The target was a nucleotidyltransferase family protein from Reyranella sp. CPCC 100927.

Target sequence: MVCDVLALLAGQGVQCDLFGGWAEELLGLRDPGPHADIDLVYRGDDFAAIDDTICRLSLHEIPEKRFSHKRAIVHRGILCEFLLVRDWNHAPVTVFWGDVTFRWCVPLLQDGTITLNDQPVSLVSDVNLAHYRAQWRSTQPHRWRDPASLLGE

Starting minibinder sequence: GELSAADRVASEDLLRYIRYFARRILSPEDRERLKRKLRELLAAGLSDEAFTRAVEDVFREYHEKYGEDFFPFEHTARRLAGRLRRIIRRFLAE

Predicted complex (target, then binder):
């Protein structure tokens, strides 16, 4: 499923990288388990290319999850969410709800790729996976994970 | 006054979040109860600060009932306290 979504997007010239629980599992930062969704980061100035792809391929968007920083589709029964990362090559940033600025560490991506179902997959770095989980400590504590624990400290 | 570009984005995203919470999380019965409570608060003649606190209390109660994090609403609503009535009126007009 992850590889199907990434191939679909790449066929439309859209670059996305794996994030969230899937990336954590594939990097060995959490035990294997079921995943309710596929989380992706999308590099761009806005969602124009993603929105064009949704329209062109008639993908099933969830309109209530259309935010300035997020898009969400259901593809073959699986929720796929896109997080916008602006200024990728200089000072990569996501602004949640037009309000909360999250600055990604550089380099954003894990060195190299991970093979999943015989396909190379690009992942958000372990440092950034931990950094993202730390963001939620005070506001969404059930989502928070100790960054030191994730990185083996 | 006029909203900054950032405040305009935040205002629209807060309205979208309220729609999402009411439509996808709340039961139909609780959605209608929420709407009634919001109408009462709009009619109460509260200051912007008191209105914001009262709205936050209502949404916090429903978030707790449904086991949902209160983060997006709490954080953005306080930033936009002077605009919250307009956002709530737009939600109720739908």

All structures and outcomes described here were computational predictions, and none was confirmed by experiment.

Phenylalanine in place of Thr76, in the binder's fourth helix, was predicted to disfavor binding strongly. The threonine had formed a hydrogen bond with Asp99 on a strand of the target, whereas the mutant could not be placed reliably. A large, rigid ring may have been hard to accommodate there, and it offered the carboxylate no hydrogen-bond donor.

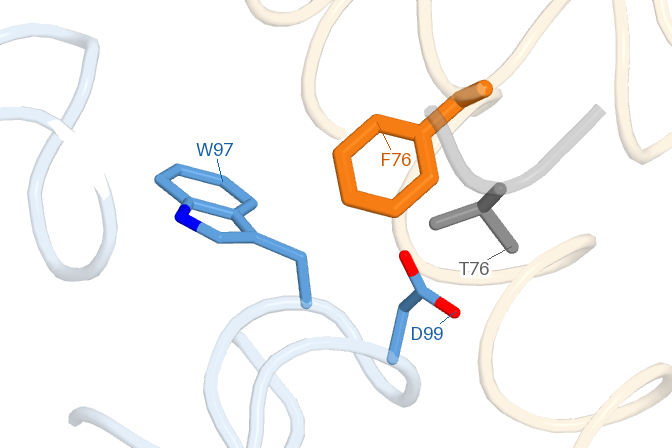
Phenylalanine (orange) in place of Thr76 (gray), with target residues Trp97 and Asp99 (blue). Each close-up shows one of several predicted models, with close polar atoms joined by dashes; some don't hold up in repeat predictions, and the text doesn't count them.

When the binder acquired asparagine in place of Phe71, the complex was predicted to be less stable. Phe71, also in the fourth helix, had rested against the target's Trp97, Val100, Trp136 and Thr139. The mutant yielded no dependable pose, plausibly because a small polar amide could not cover this largely nonpolar patch.

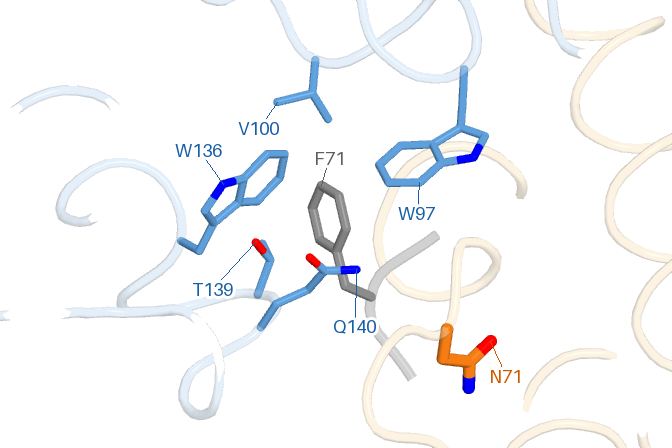
Asparagine in place of Phe71, with target residues Trp97, Val100, Trp136, Thr139 and Gln140.

With tyrosine in place of Val9, the modelled binder engaged the target far worse than the incumbent, which was still the starting design. This valine in the first helix had only grazed the target's Ser68 and Gly98. The mutant's binding mode was uncertain, and since there had been little contact to lose, crowding by the larger ring was a possible cause.

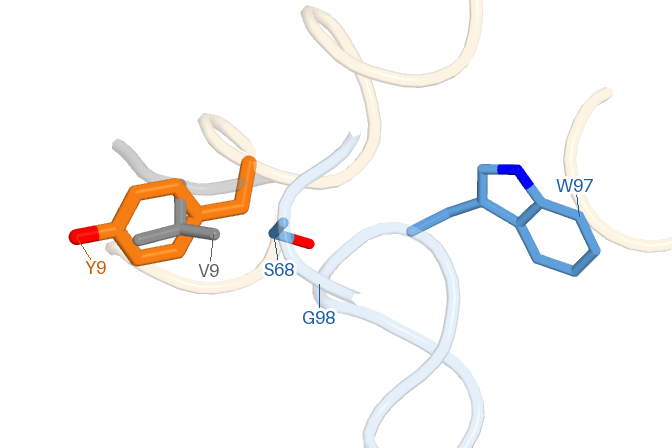
Tyrosine in place of Val9, with target residues Ser68, Trp97 and Gly98.

Lysine in place of Thr76 sharply decreased the predicted affinity. A positive charge might have seemed a good replacement for the hydrogen bond to the target's Asp99, but no credible complex emerged. The binder's Arg79 already formed a salt bridge with that aspartate, and a second long, charged side chain may have fitted poorly nearby.

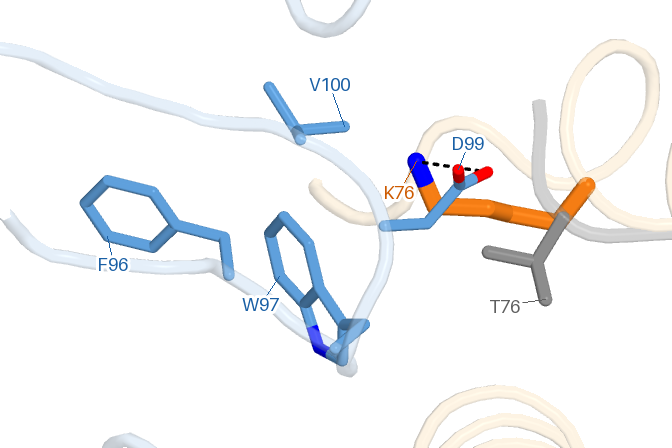
Lysine in place of Thr76, with target residues Phe96, Trp97, Asp99 and Val100.

Valine in place of Tyr17, in the first helix, strongly disfavored binding in the prediction. The tyrosine had lain against Phe67 in a target loop, and the mutant had no well-defined position on the target. A short, branched side chain probably lacked the reach and flat face that suited this aromatic partner.

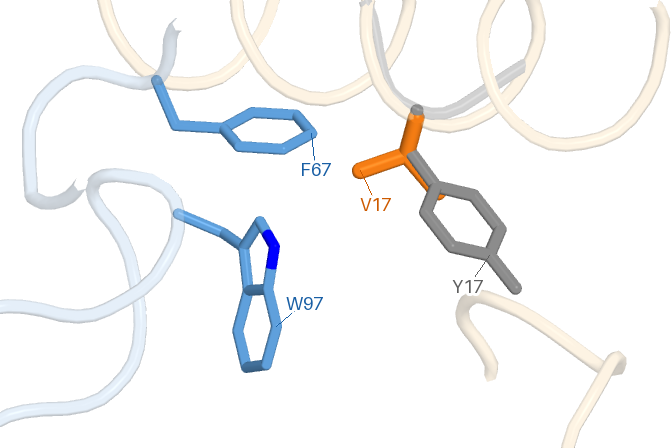
Valine in place of Tyr17, overlaid on the incumbent's pose, with target residues Phe67 and Trp97.

Given phenylalanine in place of Arg24, the binder was expected to form a much less stable complex. From the first helix, the arginine had both packed against the target's Glu64 and formed a salt bridge with it. No trustworthy pose was obtained for the mutant, consistent with a neutral ring being unable to replace that charge pairing.

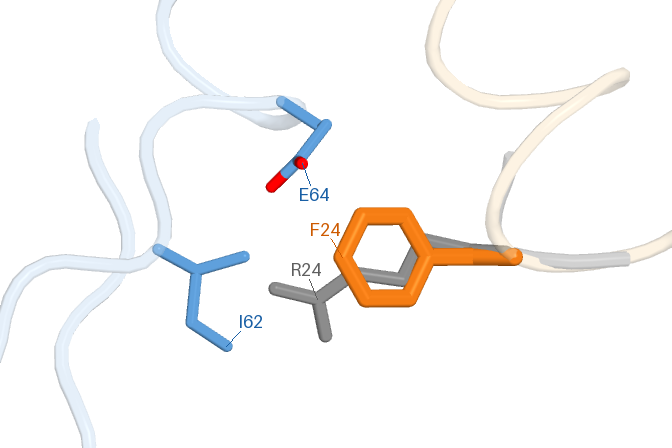
Phenylalanine in place of Arg24, overlaid on the incumbent's pose, with target residues Ile62 and Glu64.

With asparagine in place of Arg16, the target was predicted to be engaged better than by the incumbent. The arginine, in the first helix, had simply leaned on the target's Phe67. Asparagine kept that contact, added one with Glu64 and formed a hydrogen bond to the backbone of Arg66, suggesting that a short amide suited this loop's exposed main chain. Elsewhere, the binder's Arg24 stopped packing against Glu64, and its Phe71 lost contact with Trp97 and Trp136. This mutant became the incumbent.

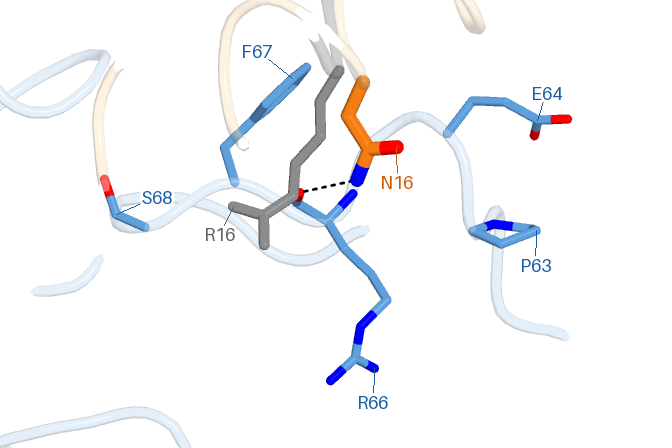
Asparagine in place of Arg16, with target residues Glu64, Arg66 and Phe67.

Asparagine in place of Tyr20 lowered the computed affinity. The tyrosine, one turn further along the first helix, had covered the target's Glu64 and Lys65, whereas asparagine reached only Glu64. The binder's Arg24 regained its packing against Glu64 but lost the salt bridge, and Val9 lost its contact with the target's Gly98. The broad ring had perhaps helped to seat the helix along the loop.

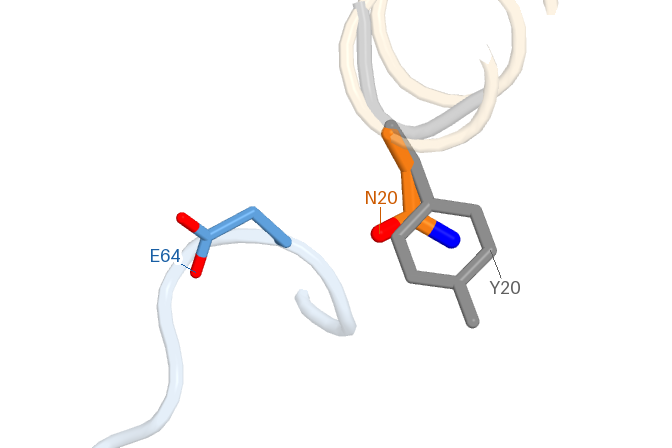
Asparagine in place of Tyr20, with the incumbent overlaid on the mutant's pose and target residue Glu64 shown.

Histidine in place of Arg23, in the same helix, was predicted to disfavor binding. In the incumbent, the arginine had packed against the target's Glu64 and formed a salt bridge with it. Histidine, shorter and mostly uncharged, scarcely reached the glutamate, which probably accounted for part of the decline. The binder also lost the contact between its Tyr17 and the target's Phe67, and both the packing and the hydrogen bond between its Asp69 and the target's His142.

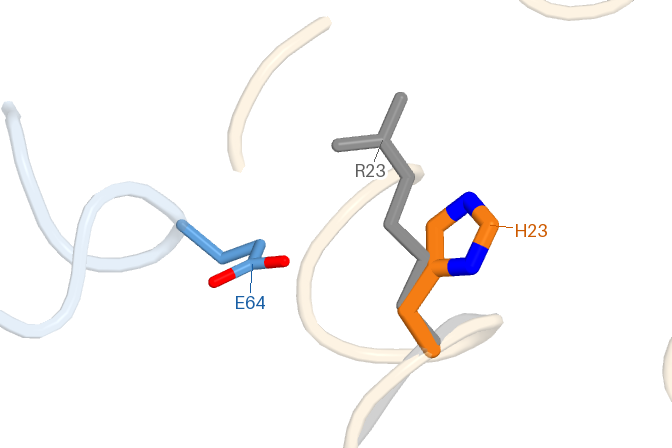
Histidine in place of Arg23, with the incumbent overlaid on the mutant's pose and target residue Glu64 shown.

Once the binder carried methionine in place of Ala10, the modelled complex was more stable. From the first helix, alanine had made only glancing contact with the target's Trp97 and Gly98, while methionine settled against Gly98 and Asp99. Glycine leaves the backbone exposed, and a long, flexible side chain presumably filled the space above it. Although the binder's Asp69 lost its hydrogen bond to the target's His142, the substitution was carried forward alongside Asn16.

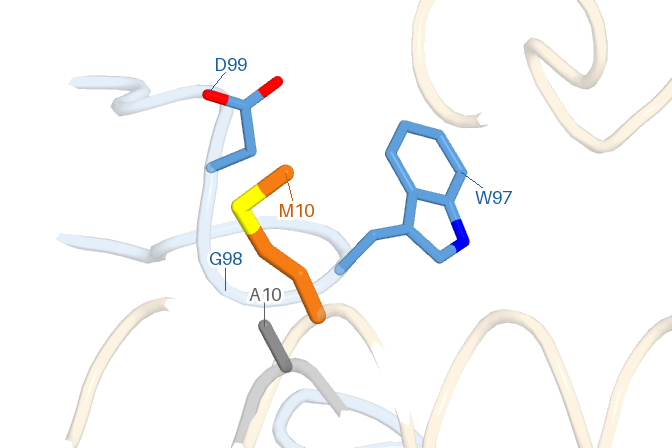
Methionine in place of Ala10, with target residues Trp97, Gly98 and Asp99.

With glutamine in place of Tyr20, predicted engagement of the target was far poorer than for the incumbent. The ring that had spanned the target's Glu64 and Lys65 was gone, and the mutant could not be positioned with confidence. Both amides tried here had now fallen short, suggesting that the nonpolar stems of those target side chains were better met by a broad ring.

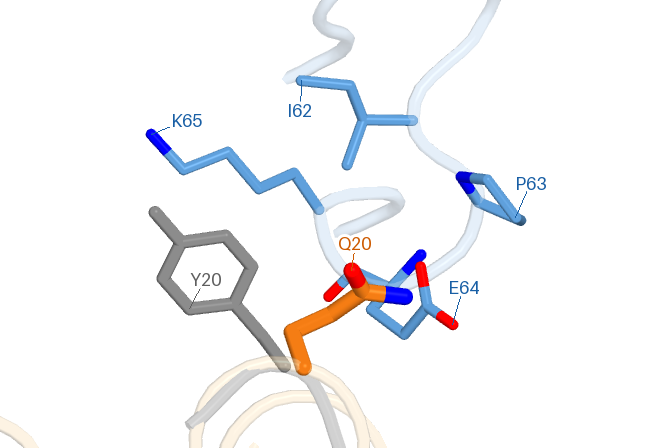
Glutamine in place of Tyr20, overlaid on the incumbent's pose, with target residues Ile62, Pro63, Glu64 and Lys65.

Tryptophan in place of Asp69, in a binder loop, left the predicted affinity essentially unaltered. The aspartate had rested against the target's His142, which the tryptophan merely brushed. That contact apparently contributed little, and the added bulk found no firm partner. The incumbent was retained.

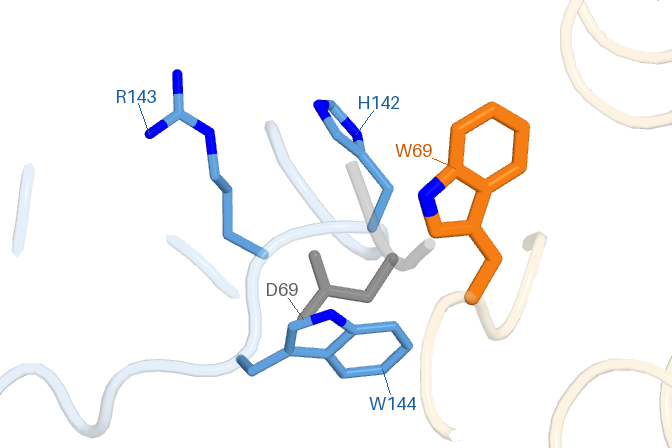
Tryptophan in place of Asp69, with target residues His142, Arg143 and Trp144.

Isoleucine in place of Phe70, in the fourth helix, disfavored binding in the model. The phenylalanine had made no persistent contact with the target, and isoleucine only skimmed the target's His142. These contacts did not explain the decline, although the ring may have supported the binder's own structure.

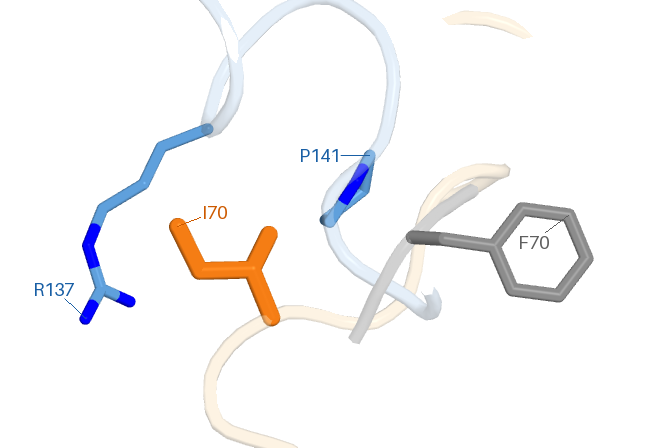
Isoleucine in place of Phe70, with the incumbent overlaid on the mutant's pose and target residues Arg137 and Pro141 shown.

When the binder acquired glutamine in place of Ala6, the complex was predicted to be more stable. Alanine, early in the first helix, had been almost out of reach of the target's Gly98. Glutamine formed a hydrogen bond to that residue's backbone, and its length and polar tip were the likely source of the gain. It joined Met10 and Asn16 in the incumbent.

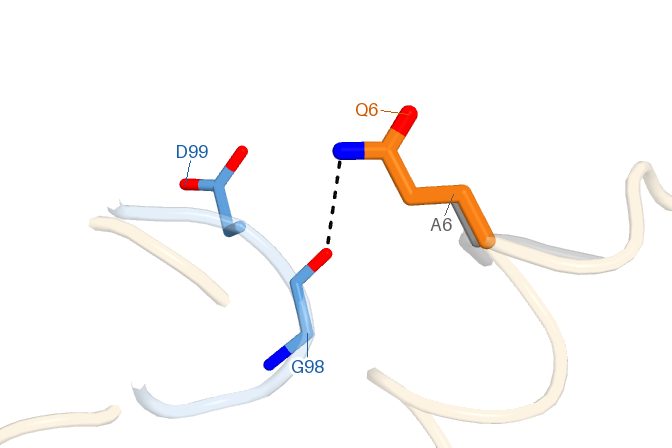
Glutamine in place of Ala6, with target residues Gly98 and Asp99.

With histidine in place of Tyr17, the target was engaged about as well as by the incumbent, according to the prediction. Tyrosine had by then been touching the target's Phe67 and Trp97. Histidine kept only Phe67, while the binder's Tyr20 gained a contact with the target's Ile62. Set beside the valine result, this suggested that a flat ring mattered more than tyrosine itself. The substitution was not adopted.

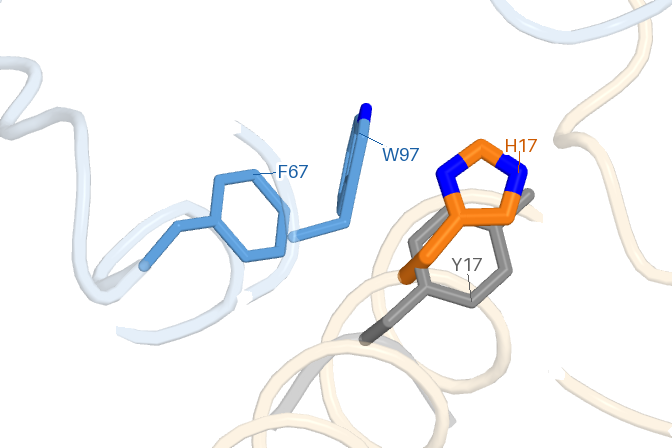
Histidine in place of Tyr17, with target residues Phe67 and Trp97.

Leucine in place of Thr76 increased the predicted affinity, and the mutant became the incumbent. In the preceding design, the threonine no longer formed a hydrogen bond with the target's Asp99 and had only fleeting contact with Trp97. Leucine packed against that tryptophan, probably offering nonpolar surface without the bulk of phenylalanine or the charge of lysine. Those two, however, had been tested while the threonine still held its hydrogen bond, so the background may also have mattered.

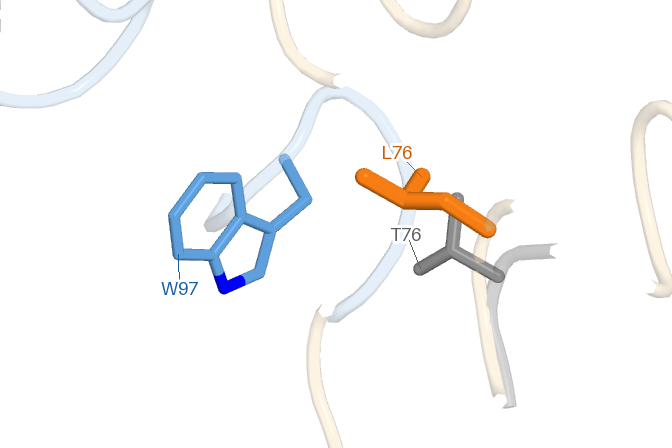
Leucine in place of Thr76, with target residue Trp97.

This mutant, combining Gln6, Met10, Asn16 and Leu76, was the best design overall. Its interface was modelled with confidence, and its predicted binding was far better than that of the starting design.

Final sequence: GELSAQDRVMSEDLLNYIRYFARRILSPEDRERLKRKLRELLAAGLSDEAFTRAVEDVFREYHEKYGEDFFPFEHLARRLAGRLRRIIRRFLAE

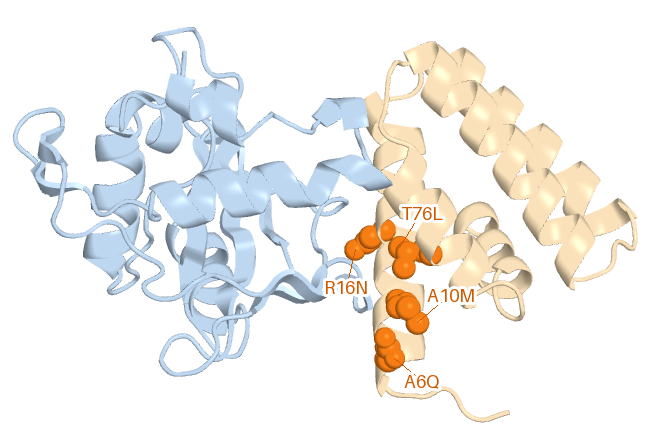
The final complex, with the target in pale blue, the binder in pale orange and the side chains that differed from the start as orange spheres.

Taken together, the predictions favored a binder that met the target's loop from Glu64 to Ser68 with charge, rings and short polar groups. Arginines at binder positions 23 and 24 paired with Glu64, tyrosine at 20 covered Glu64 and Lys65, and asparagine at 16 bonded to the backbone of Arg66. Position 17 accepted either tyrosine or histidine. The binder's Asp13, which was never varied, formed hydrogen bonds with Ser68 and packed against Phe67 and Trp97.

Around the target's Trp97, Gly98 and Asp99, the predictions favored side chains with enough reach to close gaps: glutamine at binder position 6 for hydrogen bonds, and methionine at 10 and leucine at 76 for packing. The binder's Pro72, His75 and Arg79, also untested, supplied further contact with Trp97, a hydrogen bond to Asp99 and a salt bridge to Asp99, respectively. Phenylalanine was preferred at 71, where it finally lay against the target's Thr139 and Gln140, and also at 70, while position 69 tolerated tryptophan without benefit. The predictions argued against removing the rings at 17, 20, 70 and 71, giving up the positive charge at 23 or 24, introducing a large aromatic side chain at 9 or 76, or placing lysine at 76.